Mutating a minibinder against a Sporomusa rhizae amidase

The target is an N-acetylmuramoyl-L-alanine amidase family protein from Sporomusa rhizae, possibly a single domain of it. The site is largely helical, running from Leu34 to Gly47 and from Asp164 to Val184.

Target sequence: MLGIINQGHAPKGNPDPGAINPITGLRESDITYLLGEEMAGFLRAAGHEIIVIQSDSLTEIVAAANDNDADYFISIHCNSAEDPAAEGFEVYTTPGQTAADPLATAIINQTKAAFPETKFREDWGDNDPDKEANYYVLRNTVCPAVLIECGFISNRKEQTNMQDPAWRTKMTAAWARGVTDWQVAL

Starting binder, 67 residues: QIDPALAKDAVDFVMEAIKAGRAKKKGVLELLDLPDFREALEALLEDEEYRERVEELYELADEMPDR

A model of the two together, with the target as the first chain:
Amino acid sequence: MLGIINQGHAPKGNPDPGAINPITGLRESDITYLLGEEMAGFLRAAGHEIIVIQSDSLTEIVAAANDNDADYFISIHCNSAEDPAAEGFEVYTTPGQTAADPLATAIINQTKAAFPETKFREDWGDNDPDKEANYYVLRNTVCPAVLIECGFISNRKEQTNMQDPAWRTKMTAAWARGVTDWQVAL
Amino acid sequence: QIDPALAKDAVDFVMEAIKAGRAKKKGVLELLDLPDFREALEALLEDEEYRERVEELYELADEMPDR
Repeated sequence: MLGIINQGHAPKGNPDPGAINPITGLRESDITYLLGEEMAGFLRAAGHEIIVIQSDSLTEIVAAANDNDADYFISIHCNSAEDPAAEGFEVYTTPGQTAADPLATAIINQTKAAFPETKFREDWGDNDPDKEANYYVLRNTVCPAVLIECGFISNRKEQTNMQDPAWRTKMTAAWARGVTDWQVAL
Repeated sequence: QIDPALAKDAVDFVMEAIKAGRAKKKGVLELLDLPDFREALEALLEDEEYRERVEELYELADEMPDR
């Protein structure tokens, strides 16, 4: 399979660091970079072909998926809120596009298995745990496409986790297990 | 400090992929050199409970066919 892994925002935060923790200065773009590199590492080890892309150009990101006829697309982000207590893991798909729902569910299930103490932010209105939002990179990507919000960079505990290499390894292995489960079920 | 238990499941994922015949040797070797994963493996090697598992991973990777 050929997968696209999009690391949210821009390389080294220039021009777009994404969200920034106001106390530690931790940049979303640095965390998404690290997560995307390791997730790609696990999937390549498992026999996937992976194109990793970090860019502030949404059209370039979509082109990486569509021009290469990718089999799946995964965008990695960190959430942020004014309330520093906001926390949790969530996955988004495009409203009215159901092809990505099994992929999103497989990633959520493996992340739950790996992190049973983590809050999962879900919307069971469609009898699945993913949430729906009209993101450009999801709406315009032809293959099954999901966006991961791995936690809140504004939350002290969760931004500490993001900086921990062992947490990143466990998280990205769980996501790679999810992709593998989805692939096997096809 | 890295908690070795956090990384154990990632090692198991790679070993499962190799044993299932889905893994590619080049990809496994590249993963073993990724900074985050290498740091996790080094921590597991220092832990008496987990060392044997990492040594098994290295043996499996070495035995993979060159493809």

All structures and binding changes here come from computation, and none has been observed. Each variant is made from the current lead, initially the starting binder, and compared with it. Mutated residues are always the binder's, and the residues they contact are the target's.

We begin with arginine in place of Leu34, a loop residue resting against the target's Glu38. The variant is predicted to bind much worse. It has no reliable pose, so an opposite charge apparently cannot substitute for the leucine's packing.

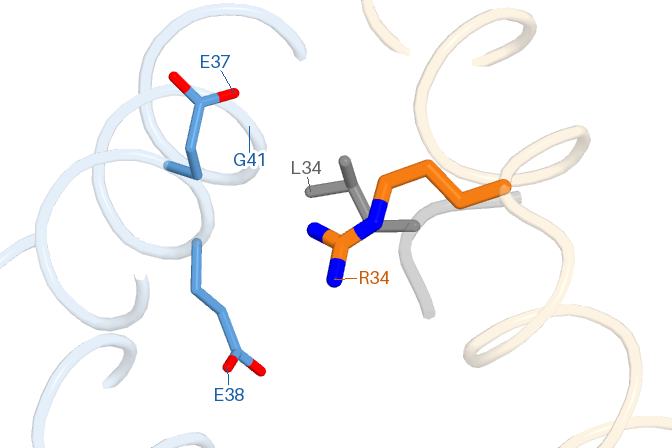
Arginine in place of Leu34 near target Glu37, Glu38 and Gly41, with the old side chain gray, the new orange and the target blue. The close-ups each come from a single predicted structure, whose polar contacts are dashed; only those that persist from model to model count as bonds in the text.

Next come valine in place of Ala23, which grazes target residues Ala45 to Gly47, and serine in place of Asp36, which pairs with Arg168 while lying near the like-charged Glu38. The predicted loss is large. The model cannot place this binder with confidence, and either mutation could be responsible.

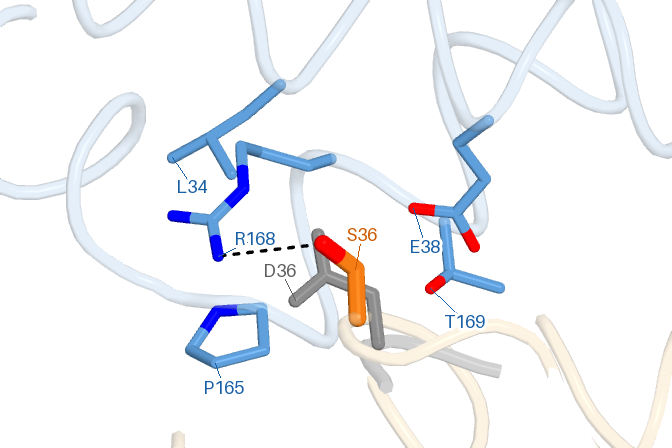
Serine in place of Asp36, with target Glu38 and Arg168.

Glutamate in place of Asp12 lengthens a side chain that only brushes the target's Arg177. This is predicted to be neutral. The contact stays marginal and the charge unchanged, which probably explains it; the lead stands.

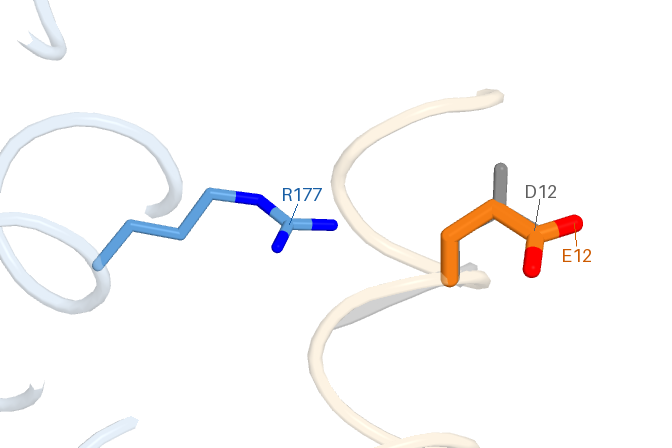
Glutamate in place of Asp12, beside target Arg177.

Threonine in place of Asp3, which skims Ala166, comes with leucine in place of Phe13, which lies against the target's Phe42, Ala46, Ala176 and Arg177. The variant scores far below the lead. Leu13 reaches Phe42, Ala173 and Arg177 but misses Ala46 and Ala176, while binder Asp9 loses a backbone hydrogen bond to Arg177 and binder Ala17 leaves Ala46. Removing the ring is the likelier cause, though it is not isolated.

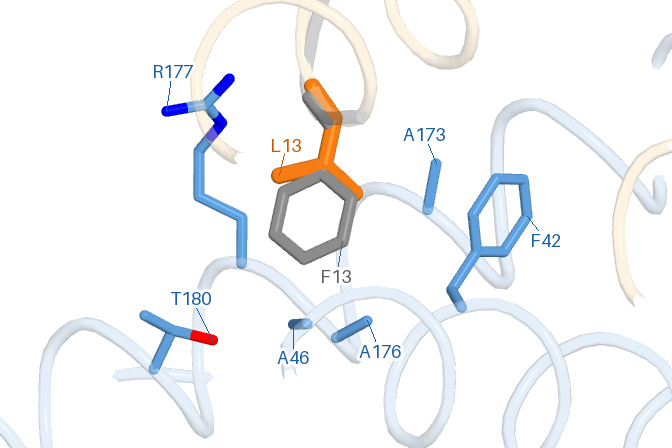
Leucine in place of Phe13, among target Phe42, Ala46, Ala173, Ala176 and Arg177.

Glycine in place of Ala10 removes a methyl group that meets the target's Phe42. It is predicted to bind better and becomes the current lead. Gly10 only grazes Phe42, Thr169 and Ala173, and binder Asp9 now rests on Lys170. Glycine usually destabilizes helices, but here it may let the first helix settle closer.

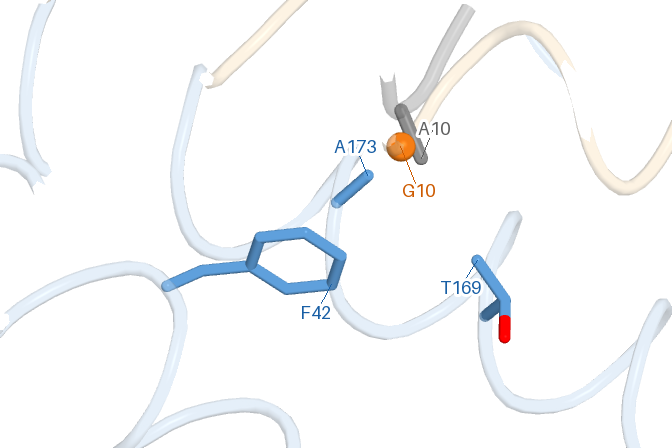
Glycine in place of Ala10, facing target Phe42, Thr169 and Ala173.

Alanine in place of Leu34 shortens the side chain lying on the target's Glu38. The result is a predicted loss. Ala34 makes no stable contact, presumably for lack of reach.

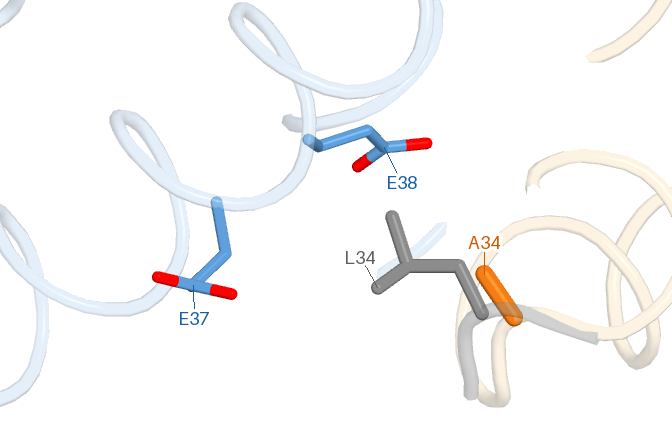
Alanine in place of Leu34, near target Glu37 and Glu38.

Isoleucine in place of Phe13 removes the ring spanning the target's Phe42, Ala46, Ala176 and Arg177. This is predicted to be strongly deleterious. Ile13 packs only against Ala173 and Arg177, and binder Ala17 again leaves Ala46. Hydrophobicity alone seems insufficient: a short, branched side chain cannot bridge these target helices as the ring does.

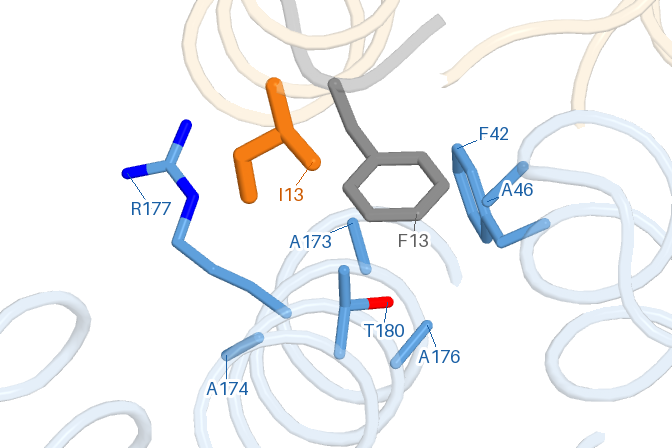
Isoleucine in place of Phe13, with target Phe42, Ala46, Ala173 and Arg177.

The next variant has glutamate in place of both Asp9, which touches the target's Lys170, and Leu34, which touches Glu38. It scores far below the lead. Glu9 keeps its contact, whereas Glu34 sets a negative charge beside Glu38. Repulsion plausibly adds to the cost of losing the leucine, although Glu9 may contribute.

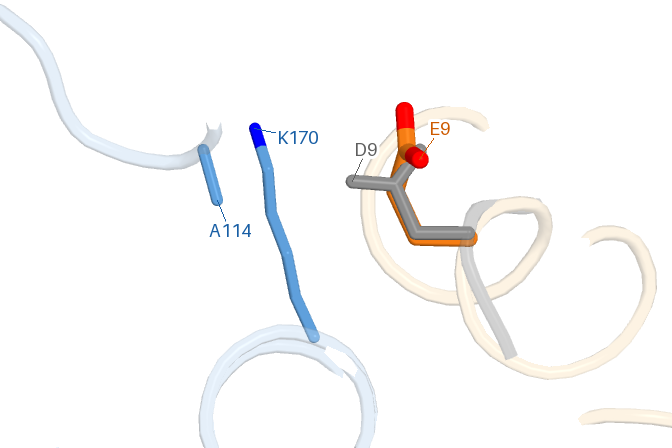
Glutamate in place of Asp9, with target Ala114 and Lys170.

Glutamate in place of Asp36 extends the acid that pairs with the target's Arg168 near Glu38. Predicted binding is essentially unchanged, and the lead stays. Glu36 gives up the salt bridge and lies against the target's Leu34, Glu37 and Glu38, while the binder's own Leu34 leaves Glu38. The gains and losses may cancel.

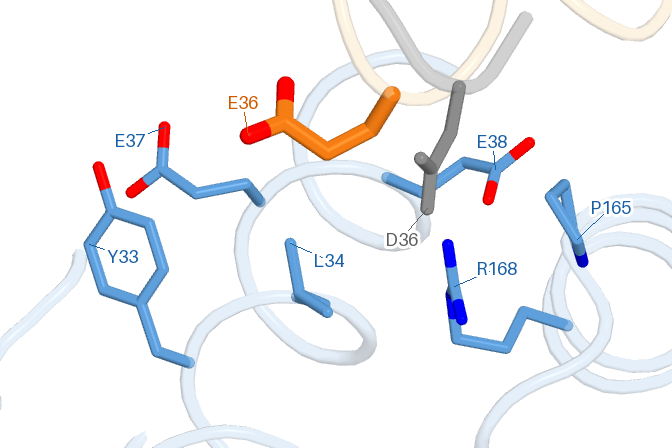
Glutamate in place of Asp36, among target Leu34, Glu37, Glu38 and Arg168.

Glutamate in place of Asp9, on the target's Lys170, is now paired with serine in place of Gly10, just touching Phe42, Thr169 and Ala173. The pair is predicted to bind much worse. Yet Glu9 gains a salt bridge to Lys170 and a backbone hydrogen bond to Arg177, and Ser10 meets Phe42 and hydrogen-bonds to the Thr169 backbone. Binder Asp36 gains Pro165, while binder Phe37 loses Thr169. These contacts hardly explain the outcome; crowding at position 10 is possible, given alanine's result against glycine.

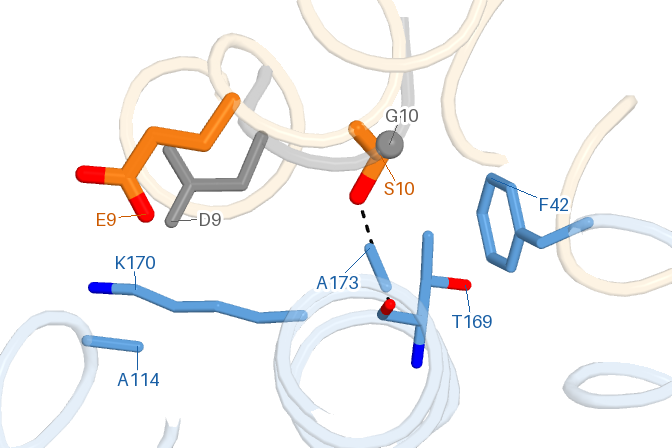
Glutamate in place of Asp9 and serine in place of Gly10, with target Phe42, Thr169 and Lys170.

Aspartate in place of Glu16, the salt-bridge partner of the target's Arg177, comes with valine in place of Glu39, which lies on Pro165. A predicted gain makes this the current lead. Both contacts survive, and binder Ile2 also reaches Pro165. Valine may suit the nonpolar proline ring better than an acid, but the two mutations cannot be separated.

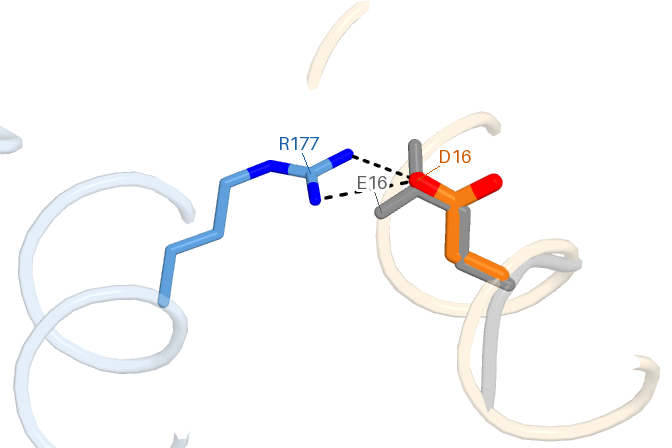
Aspartate in place of Glu16, beside target Arg177.

Then we have glutamine in place of Asp12, at the fringe of the target's Arg177, and phenylalanine in place of Leu31, which covers Gly41, Phe42 and Ala45. The variant scores far below the lead. No dependable pose emerges; the ring may be too bulky against that helix, though the lost charge could also matter.

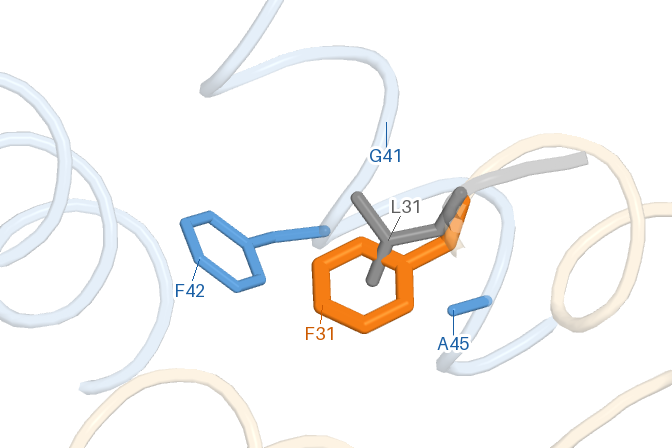
Phenylalanine in place of Leu31, against target Gly41, Phe42 and Ala45.

Glutamine in place of Phe13 and tyrosine in place of Asp36 alter the residue over the target's Phe42 and Ala46 and the partner of Arg168. Together they are predicted to be highly deleterious. The pose is uncertain, but a polar amide seems ill suited to a largely nonpolar patch. Tyrosine's share is unknown.

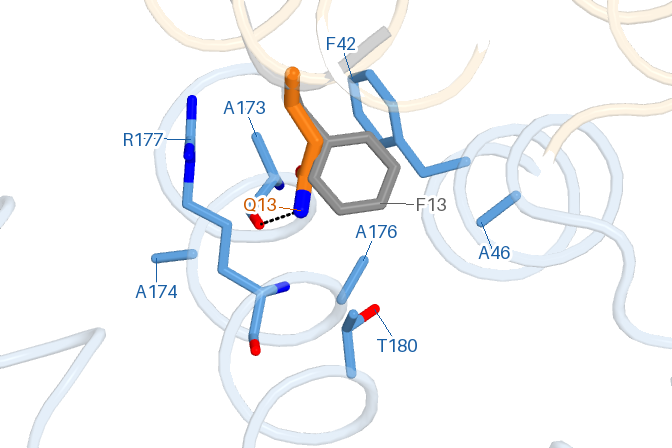
Glutamine in place of Phe13, with target Phe42, Ala46, Ala176 and Arg177.

Glutamine in place of Asp9, by now salt-bridged to the target's Lys170, accompanies isoleucine in place of Phe37, which contacts Phe42 and Thr169. A large loss is predicted. Gln9 touches Ala114 and Lys170 without the ion pair, and Ile37 shifts to Glu38. Binder Ile2 and Val39 leave Pro165 as Asp36 reaches it. Losing either the charge or the aromatic packing could be to blame.

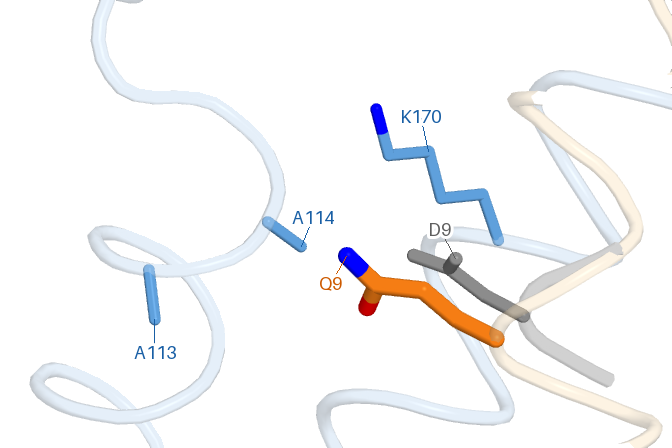
Glutamine in place of Asp9, with target Ala114 and Lys170.

Threonine in place of Phe13 and tryptophan in place of Asp36 revisit the contacts with the target's Phe42 and Arg168. The variant is predicted to bind far worse. Its placement is unresolved. Small, polar threonine probably leaves the ring's patch unfilled, which obscures any effect of tryptophan.

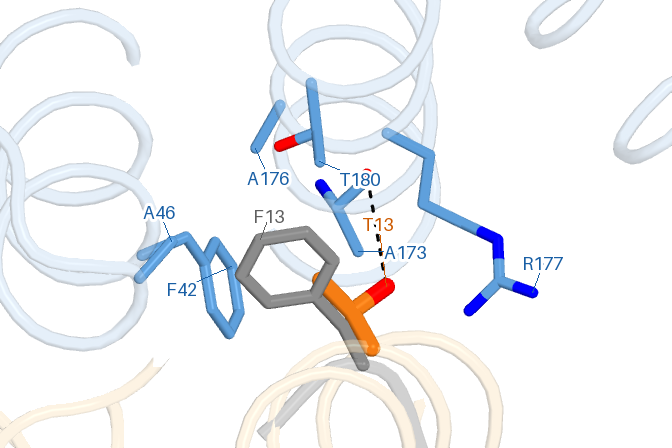
Threonine in place of Phe13, with target Phe42, Ala46, Ala176 and Arg177.

Glutamate in place of Asp12, bordering the target's Arg177, is combined with phenylalanine in place of Leu31, over Gly41, Phe42 and Ala45. This scores far below the lead. Phe31 trades Ala45 for Glu38, binder Asp9 loses its salt bridge, and binder Val39 leaves Pro165. Since Glu12 alone was predicted to be neutral earlier, the ring probably causes the loss by displacing the binder.

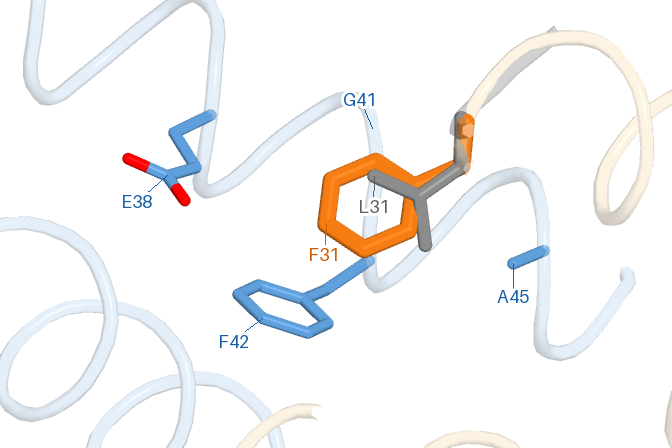
Phenylalanine in place of Leu31, with target Glu38, Gly41, Phe42 and Ala45.

Methionine in place of Val14, which abuts the target's Phe42, comes with leucine in place of Arg22, lightly touching Ala46, Gly47, Thr180 and Val184. The predicted loss is severe. Methionine might crowd Phe42, but without a trustworthy pose neither mutation can be singled out.

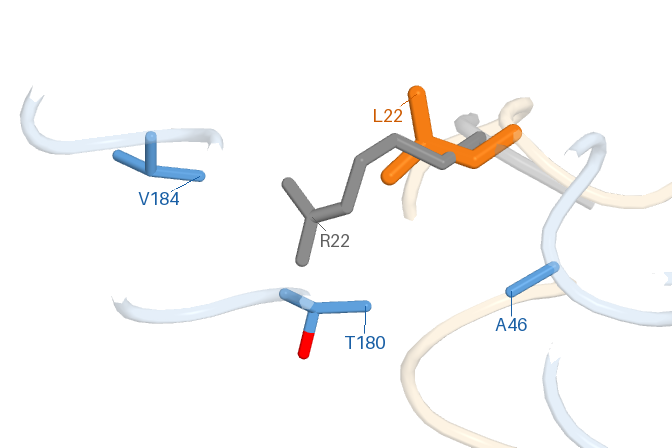
Leucine in place of Arg22, near target Ala46, Thr180 and Val184.

Methionine in place of Leu6, which lies on the target's Ala166 and Lys170, joins isoleucine in place of Ala40, which just reaches Thr169. The variant scores above the current lead and replaces it. Met6 adds Trp167, and Ile40 settles on Pro165 and Thr169, while binder Ile2 and Val39 leave Pro165 and Phe37 leaves Thr169. Either longer side chain, or both, may cover this end of the target helix more snugly.

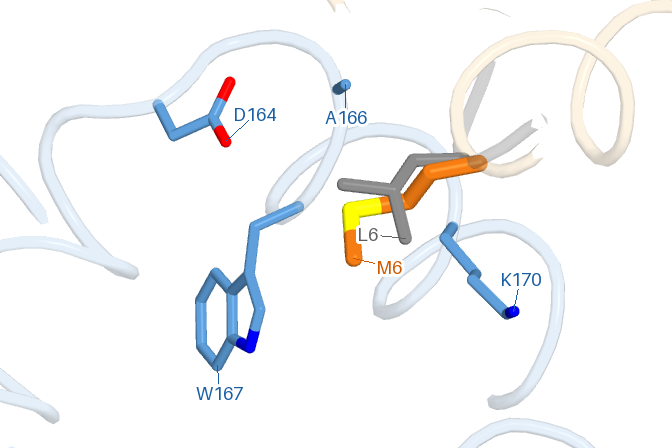
Methionine in place of Leu6, with target Ala166, Trp167 and Lys170.

That variant is the best overall, carrying Met6, Gly10, Asp16, Val39 and Ile40. It is predicted to bind much better than the starting binder, with a confidently modelled interface.

Final sequence: QIDPAMAKDGVDFVMDAIKAGRAKKKGVLELLDLPDFRVILEALLEDEEYRERVEELYELADEMPDR

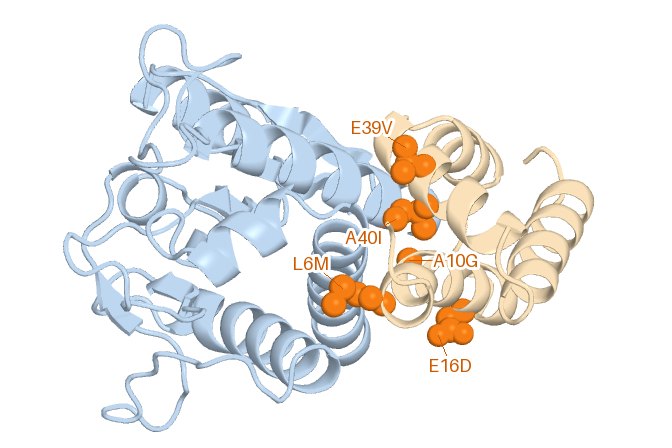
The final complex, with the target pale blue, the binder pale orange and the side chains that differ from the start as orange spheres.

Against this target, the predictions favor close nonpolar packing around its Phe42, Ala45 and Ala46. On the binder, that means phenylalanine at 13, leucine at 31 and 34, and glycine at 10, with Val14 and Phe37 best retained on weaker evidence. Methionine at 6 and isoleucine at 40 are favored as a pair, covering the target's Pro165, Ala166, Trp167 and Thr169. So are aspartate at 16 and valine at 39.

Around that core, the favored design sets binder acids at 9, 16 and 36 against the target's Lys170, Arg177 and Arg168, and either acid serves at 12 or 36. The predictions argue against smaller or polar residues at 13, a charged or short side chain at 34, and probably a ring at 31 or any added bulk at 10. Extra hydrogen bonds and salt bridges do not by themselves ensure a predicted gain.